# Fitting a minibinder to a Ruminococcus Syd protein

The target is a Syd protein (SUKH-2) from Ruminococcus, or possibly one domain of it.

Target sequence: MPYIEKLSHTGLYLNDTLDNESYAEWTPVLQDKPVDFAKAESILGFRVSEQIREYLSVYWFLPLDGHFDSEIGTIGVTLDMLVPDTDISELLAVNFNFEDTNYLNEHNWLKIGGCSIDGDDGWLVMADNETDKVLAVQPVDRKSVHLADSIEELLIKMEL

The site is built mostly from loops, with some strand. A 64-residue helical minibinder lies across it, making contact mainly through its third helix.

Starting binder: MNIFKELVKKIKGMPYEEQKKEVKEFADKYIEENKDKLKPSQIKEIKYEVLYYIGKLPFLKQQQ

Here is the predicted structure of the unmutated complex.
Amino acid sequence: MPYIEKLSHTGLYLNDTLDNESYAEWTPVLQDKPVDFAKAESILGFRVSEQIREYLSVYWFLPLDGHFDSEIGTIGVTLDMLVPDTDISELLAVNFNFEDTNYLNEHNWLKIGGCSIDGDDGWLVMADNETDKVLAVQPVDRKSVHLADSIEELLIKMEL
Amino acid sequence: MNIFKELVKKIKGMPYEEQKKEVKEFADKYIEENKDKLKPSQIKEIKYEVLYYIGKLPFLKQQQ
Repeated sequence: MPYIEKLSHTGLYLNDTLDNESYAEWTPVLQDKPVDFAKAESILGFRVSEQIREYLSVYWFLPLDGHFDSEIGTIGVTLDMLVPDTDISELLAVNFNFEDTNYLNEHNWLKIGGCSIDGDDGWLVMADNETDKVLAVQPVDRKSVHLADSIEELLIKMEL
Repeated sequence: MNIFKELVKKIKGMPYEEQKKEVKEFADKYIEENKDKLKPSQIKEIKYEVLYYIGKLPFLKQQQ
């Protein structure tokens, strides 16, 4: 797991605790049970890629904030948390919560976070289930731009 | 929407399973009592906050 080594050596911060009065460092925690994708796949109508199955099966993690420079601008990424009580089907089926589901429904894209491009917030970070590529997507505008060739590449280039 | 602020202060220090129960019960009650005023998106936001508050608990113990 190449990105595991990067995460294990990065100091990650909670800016708030339960009472929102302090902060604490944390590291990802290995999952202790197999993850069942059957319900999610039934709702989605397609098999989740091996990349996404791996990404969601190895670690528990809190929201991962990072940034990197690219040809399209400075990218600020927040990857969605994955904690023990997470319902995988609700996590992966979030596409139906966006205003223009027609654009999203034309593709087998799965949301893994959000990002900004040069401070322009509101982009969805989506993994393409067919190609493994990671995209920034504005569904209403029907825009998509390439962020990385894989979730692993995205994690490697994110400066946490 | 931080409807949990006062609750968290009261349950701080309780065992994990008790904090989990308290937060879930509080959220369920709040949603039921305010269902005529809450949009579907606000209900989803409340459920996310429950997951986040409970989800942080295992990570905070790593500080010991």

Binder Phe59 sits in a pocket formed by target Trp26, Val29, Trp60, Phe61 and Leu62. Binder Tyr48, Leu51 and Tyr52 gather around target Met81, while binder Lys20 forms a salt bridge with target Asp85.

Nothing here is measured in a lab: every structure and every outcome is a computer prediction. All substitutions are in the binder, and each variant is compared with the parent sequence, the best design up to that point.

## The third helix and the Trp26 pocket

Does changing Gln19 to Asn and Phe59 to Ile strengthen, weaken or preserve binding? It weakens it, by the computed estimate. Position 19 has no stable contact in either form. Ile59 touches the same target residues as Phe59, including Trp26 and Trp60, but a smaller, branched side chain may fill the pocket less well than a flat ring.

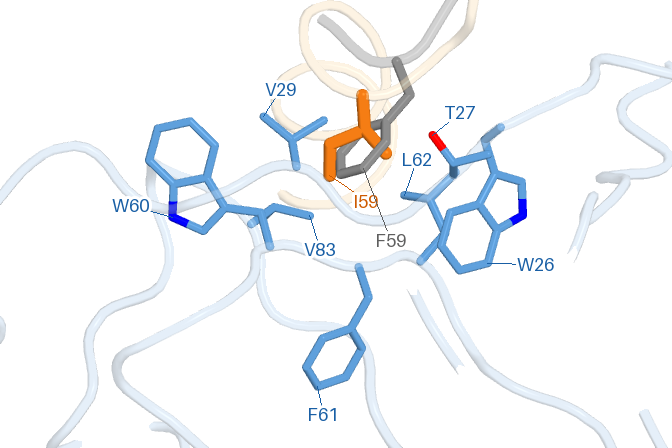
Phe59 to Ile near target Trp26, Val29, Trp60 and Leu62, with the old side chain in gray, the new one in orange and target residues in blue. Throughout, dashed lines are the polar contacts of just the one model drawn; the text counts only contacts that most of the models share.

Is binding better after Gln42 to Asp and Leu57 to Phe? Yes, it is predicted to be better. Neither position holds a lasting contact before or after, so the cause is unclear. Elsewhere, binder Pro58 settles against target Pro84 and binder Gln62 hydrogen-bonds to target Thr27, while binder Lys44 stops resting on target Asn97. This variant becomes the parent sequence.

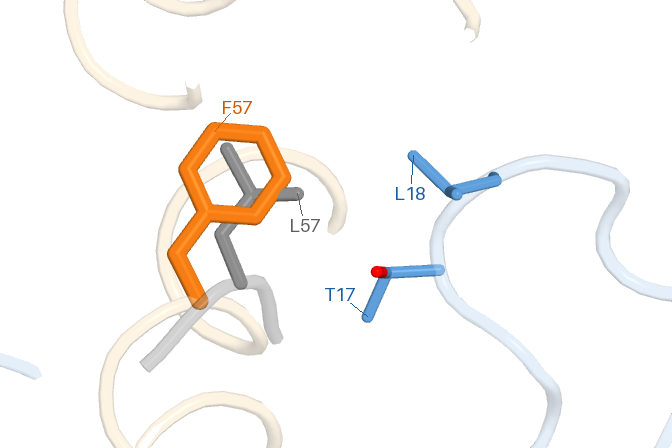
Leu57 to Phe, shown with target Thr17 and Leu18.

Would Gly55 to Asp with Gln63 to Phe help or hurt the interaction? The prediction is that they hurt badly, leaving no reliable placement for the binder. Gly55 just grazes target Leu62, Val83 and Pro84, nonpolar surroundings that may lack room for a charged side chain. Gln63 hydrogen-bonds to the backbone of target Glu25, which a phenyl ring cannot do.

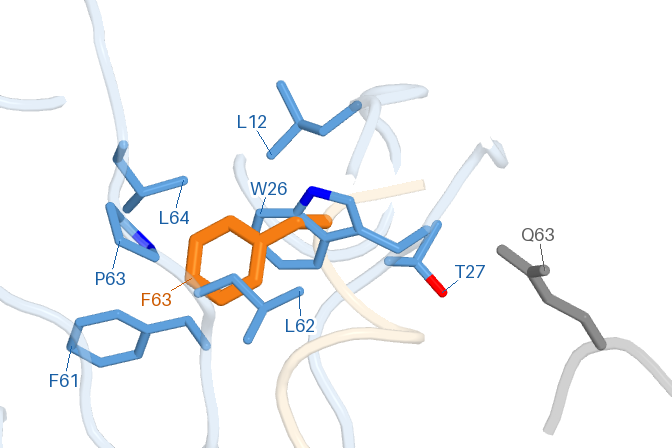
Gln63 to Phe, laid onto the parent's pose, with target Trp26, Thr27, Phe61 and Leu62.

After Leu51 to His and Phe57 to Val, how well does the binder bind? Probably far less well, as the model no longer settles on a bound arrangement. In the parent, Leu51 lies against target Met81, Val83, Asp85 and Thr86, and polar histidine may be a poor replacement on that partly greasy patch. Phe57 has no stable contact to lose, though shrinking it could also matter.

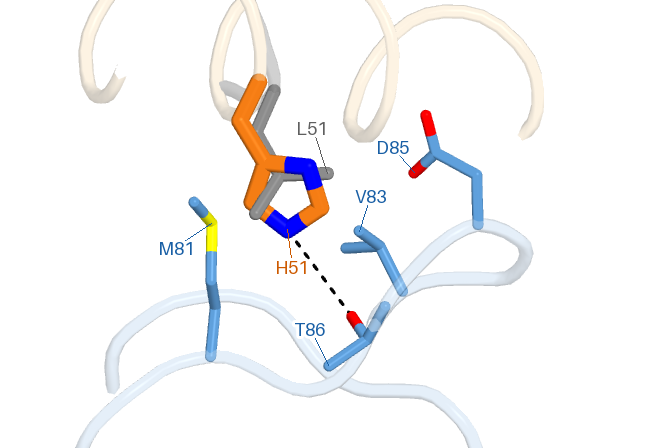
Leu51 to His among target Met81, Val83, Asp85 and Thr86.

What is the best estimate for Tyr52 to Met together with Phe59 to Tyr? Binding is predicted to weaken sharply, and the binder's position becomes uncertain. Methionine removes the ring that rests on target Pro63 and Met81, while Tyr59 brings a hydroxyl into the largely nonpolar Trp26 pocket. Either substitution could contribute.

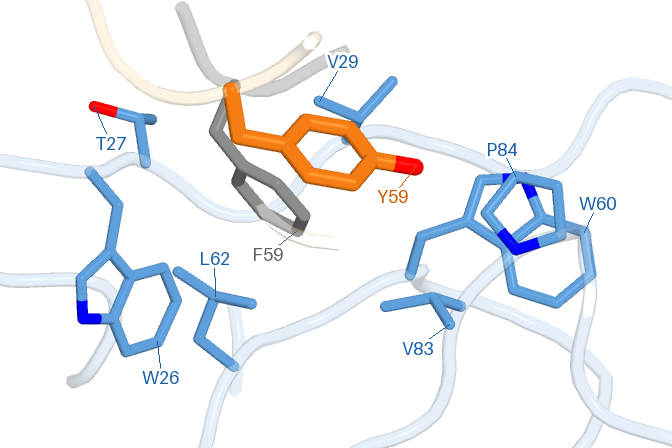
Phe59 to Tyr beside target Trp26, Val29, Trp60 and Leu62.

Do Lys56 to Arg and Phe59 to Arg make binding better, or not? They do not: predicted binding is much worse, with no dependable model of the complex. Lys56 leans on target Leu62, and arginine keeps its charge. The change at 59 is more drastic, and putting a charge where a ring meets target Trp26, Trp60 and Phe61 is the likelier problem.

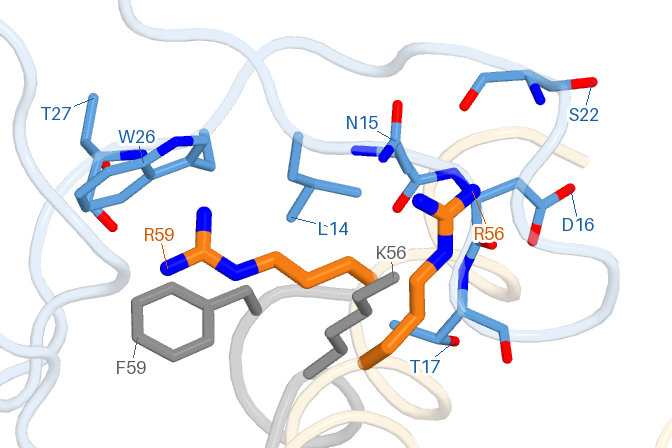
Phe59 to Arg and Lys56 to Arg, laid onto the parent's pose, near target Leu14, Asp16, Thr17 and Trp26.

## Along the flanks of the third helix

Would Lys44 to Tyr and Pro58 to Phe help or hurt? They help, according to the prediction. Lys44 has no lasting partner in the parent, whereas Tyr44 lies against target Phe96 and Phe98. Phe58 keeps proline's contacts with target Trp60 and Pro84 and also reaches Val29. Both rings plausibly bury more nonpolar surface, and removing a proline may steady the helix.

Elsewhere, binder Pro40 meets target Phe98, and binder Lys20 and Lys24 press against target Asp85, although binder Leu51 slips off target Met81 and Asp85. The credit cannot be divided between the substitutions, and both carry forward into the new parent sequence.

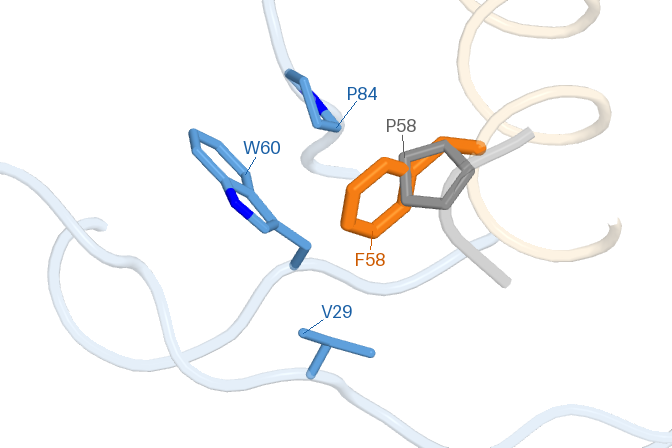
Pro58 to Phe with target Val29, Trp60 and Pro84.

How well does the binder bind after Lys47 to Leu and Tyr53 to Phe? Probably less well, the model suggests. Lys47 brushes target Glu90 and Tyr53 rests on target Thr17, but neither replacement keeps a stable contact. Both substitutions strip a polar group from beside a polar target residue, which may explain the result. Binder Tyr44 also loses touch with target Phe96.

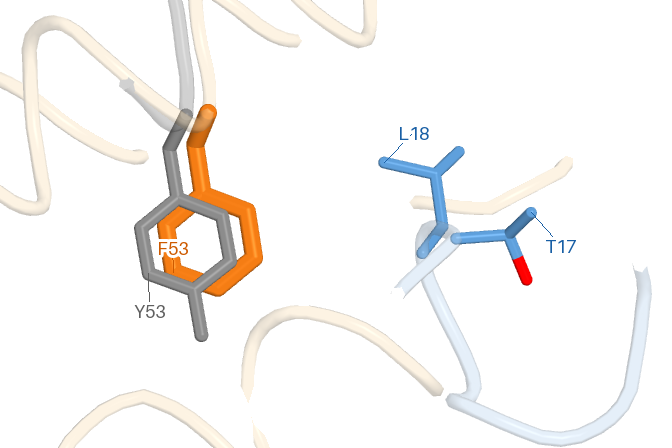
Tyr53 to Phe next to target Thr17 and Leu18.

Does pairing Lys56 to Tyr with Phe59 to Ile strengthen, weaken or preserve binding? The calculation says it weakens it. Tyr56 finds target Leu14, where lysine only skims its neighbors. Ile59, however, keeps target Trp26, Val29 and Leu62 while losing Pro28, Trp60 and Phe61. This again suggests that isoleucine underfills the pocket.

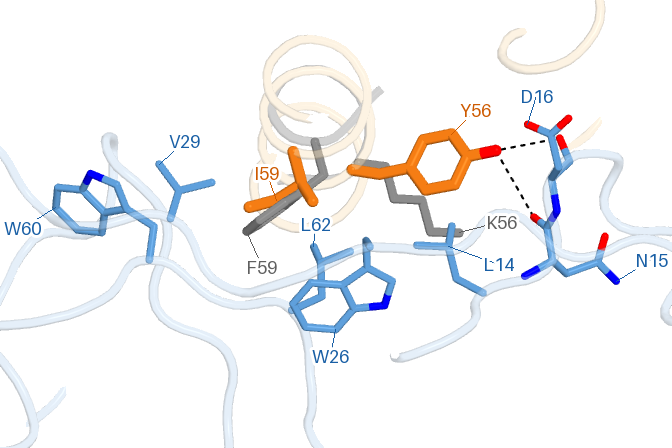
Phe59 to Ile and Lys56 to Tyr, with target Leu14, Trp26, Val29, Trp60 and Leu62.

Is binding better with Tyr53 to Pro and Ile54 to Leu? No, it is computed to be far worse. Pro53 gives up the contact with target Thr17, and Leu54 lies against target Asp85, where isoleucine only grazes Pro84. Proline lacks the backbone NH that a helix needs, so it may distort the main binding helix. Consistent with that, binder Pro40 leaves target Phe98 and binder Tyr44 leaves target Phe96.

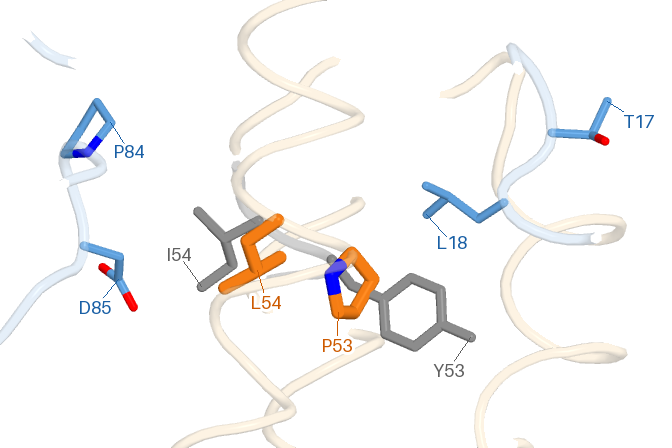
Tyr53 to Pro and Ile54 to Leu near target Thr17, Leu18, Pro84 and Asp85.

## The pocket and the patch around Leu18

Would Phe59 to Tyr with Leu60 to Met help or hurt the interaction? They are predicted to hurt. Tyr59 hydrogen-bonds to the backbone of target Thr27 and Trp60, but no longer nestles against Pro28, Trp60 or Phe61. Met60 trades leucine's contact with target Thr17 for Leu14 and Leu18. The new hydrogen bonds may not repay the lost nonpolar fit.

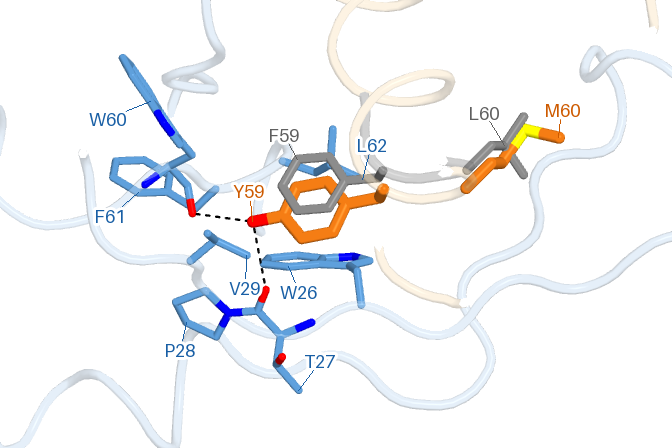
Phe59 to Tyr and Leu60 to Met, with target Trp26, Thr27, Trp60 and Phe61.

After Leu51 to Met and Phe59 to Tyr, how does binding fare? It is expected to be weaker than the parent's. Met51 keeps leucine's contacts with target Val83 and Thr86 and adds Asp85. Tyr59 again exchanges close contact with target Pro28, Trp60 and Phe61 for backbone hydrogen bonds, this time including one to Val29. That makes the tyrosine the likelier cause.

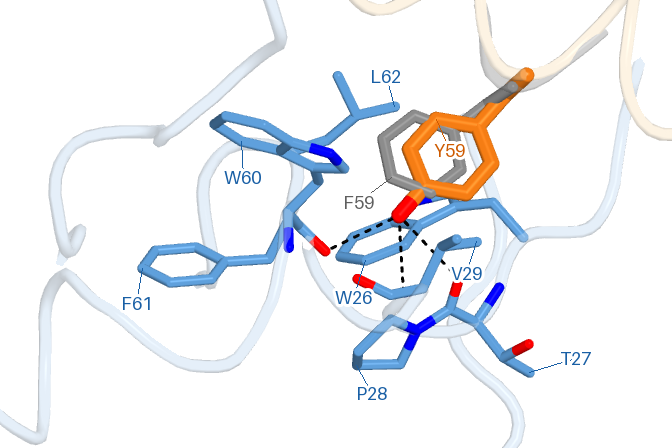
Phe59 to Tyr among target Trp26, Thr27, Val29 and Trp60.

What is the estimate for Val8 to Ile together with Lys47 to Val? Binding weakens, by this prediction. Ile8, on the first helix, touches target Leu18 just as valine does, while Val47 loses lysine's light contact with target Glu90. Binder Lys12 also leaves target Leu18, and binder Pro40 and Ser41 leave target Phe98. As with Leu47, losing a positive charge near the glutamate may matter.

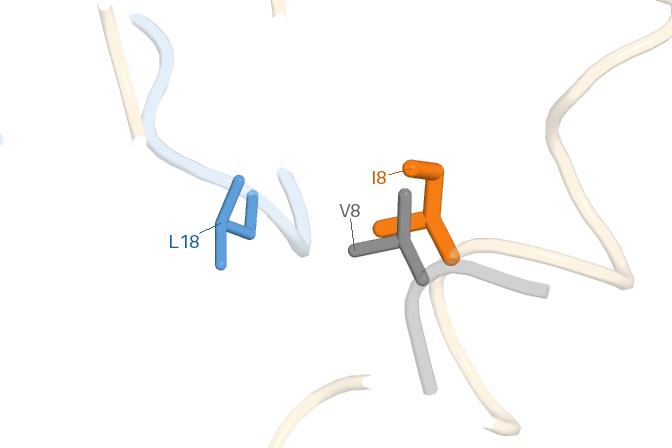
Val8 to Ile beside target Leu18.

## The second helix and Asp85

Is binding better after Lys20 to Leu and Leu60 to Val, or not? It is not, and the predicted loss is large. Leucine cannot form Lys20's salt bridge with target Asp85 and finds no other stable contact. The shorter Val60 leaves target Thr17 and only brushes Leu14. Losing the charge pair is a plausible cause, but both positions give something up.

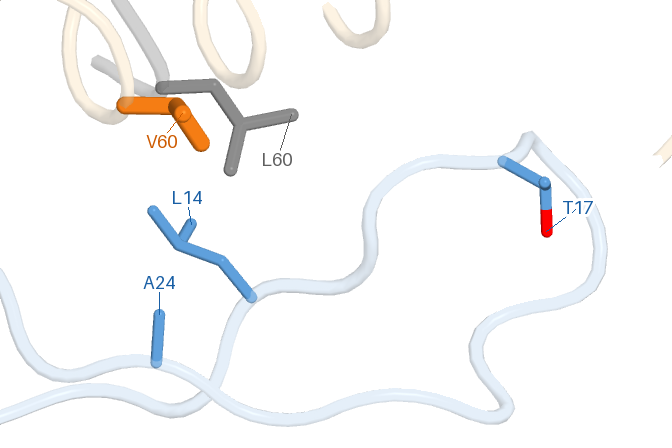
Leu60 to Val with target Leu14, Thr17 and Ala24.

Would Tyr16 to Ser and Lys20 to Tyr help or hurt? In the model, they hurt a great deal. Ser16 loses tyrosine's faint contact with target Pro84. Tyr20 hydrogen-bonds to target Asp85 but carries no charge, and binder Lys24 loses its own salt bridge to that aspartate. A neutral hydrogen bond appears to be a poor substitute for the lysines' charge pairing.

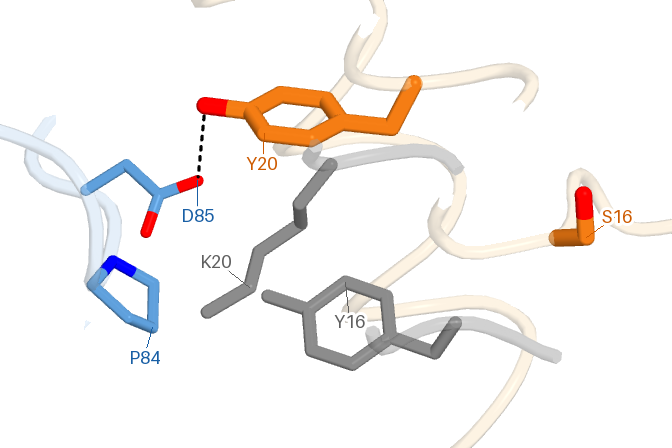
Lys20 to Tyr and Tyr16 to Ser near target Pro84 and Asp85.

## The binding face of the third helix

How well does the binder bind with Ile43 to Leu and Phe59 to Tyr? Probably less well, by the calculation. Position 43 has no lasting target contact in either form, which points toward the tyrosine. Tyr59 repeats its exchange of snug contact with target Pro28, Trp60 and Phe61 for backbone hydrogen bonds. The pocket seems to prefer a plain phenyl ring, even when a hydroxyl can find partners.

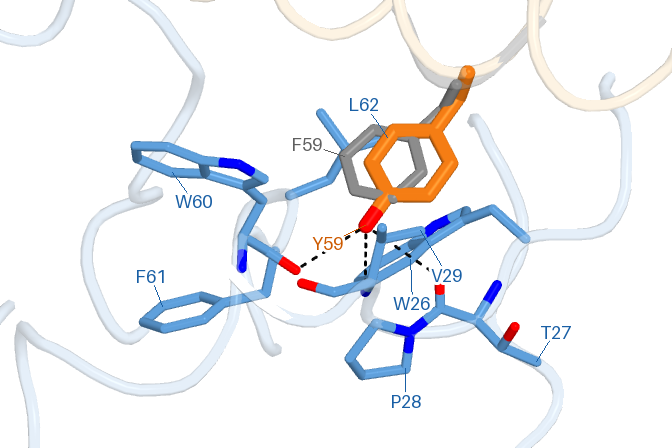
Phe59 to Tyr with target Trp26, Pro28, Trp60 and Phe61.

Does changing Tyr48 to His and Gly55 to Leu strengthen, weaken or preserve binding? Predicted binding weakens greatly, and the binder cannot be placed with confidence. Histidine offers a smaller, more polar ring where Tyr48 covers target Met81. Gly55 passes close to target Leu62 and Val83. Since variants with charged Asp and nonpolar Leu here both fare so poorly, lack of space is a reasonable inference, though neither is tested alone.

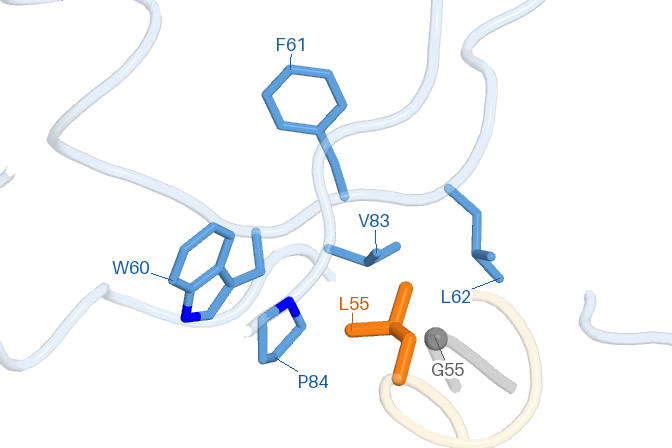
Gly55 to Leu near target Trp60, Leu62, Val83 and Pro84.

Is binding better after Phe57 to Leu and Phe58 to Pro? No, it is predicted to be far worse. In the current parent, Phe57 rests on target Leu18, and Phe58 on target Val29, Trp60 and Pro84. Returning to the starting residues removes these contacts. Binder Tyr44 is still present, so it apparently cannot make up for losing this pair of rings.

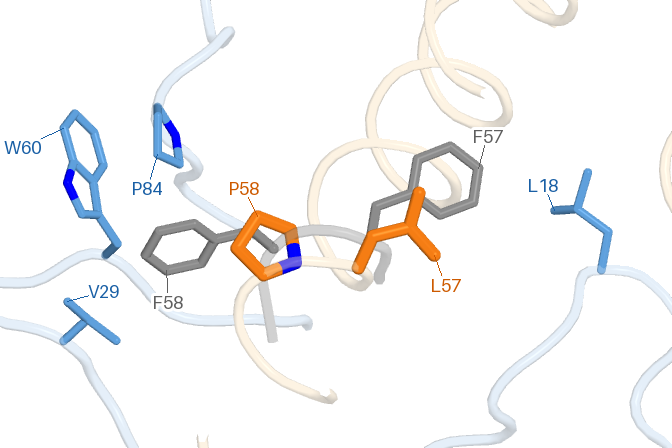
Phe57 to Leu and Phe58 to Pro, with target Leu18, Val29, Trp60 and Pro84.

## What this target wants from a binder

The best design carries Gln42 to Asp, Lys44 to Tyr, Leu57 to Phe and Pro58 to Phe. Its modelled interface is confident, and it is predicted to bind far better than the starting binder.

Final binder: MNIFKELVKKIKGMPYEEQKKEVKEFADKYIEENKDKLKPSDIYEIKYEVLYYIGKFFFLKQQQ

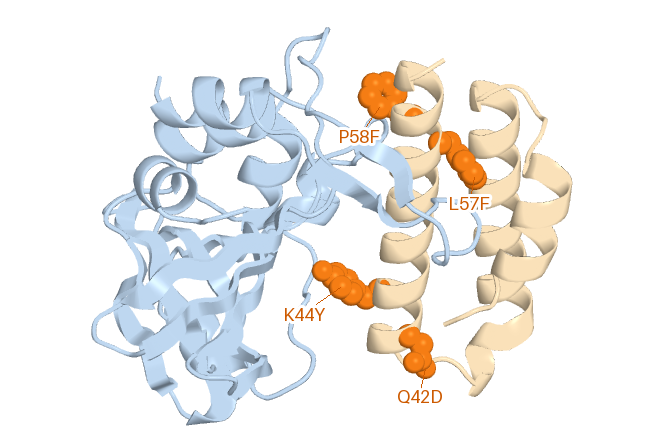
The whole final complex, with the target in pale blue, the binder in pale orange and side chains that differ from the start as orange spheres.

Because the substitutions come in pairs, preferences at single positions are inferences. The predictions favor a run of aromatic residues on the binder's third helix: Phe57 against target Leu18, Phe58 against target Val29, Trp60 and Pro84, and Phe59 in the pocket lined by target Trp26, Trp60 and Phe61. Further back along the helix, they favor Tyr44 on target Phe96 and Phe98, Tyr48 and Tyr52 around target Met81, and a nonpolar Leu51 against target Val83.

Beside this core, the predictions favor positive charge, with binder Lys20 and Lys24 pairing with target Asp85 and, more tentatively, binder Lys47 near target Glu90. They also favor keeping binder Tyr53 and Leu60 by target Thr17, and glycine at 55, where the helix passes close to the target.

They argue against Ile, Tyr or Arg at binder position 59, a side chain at 55, proline at 53 or 58, and uncharged replacements for Lys20.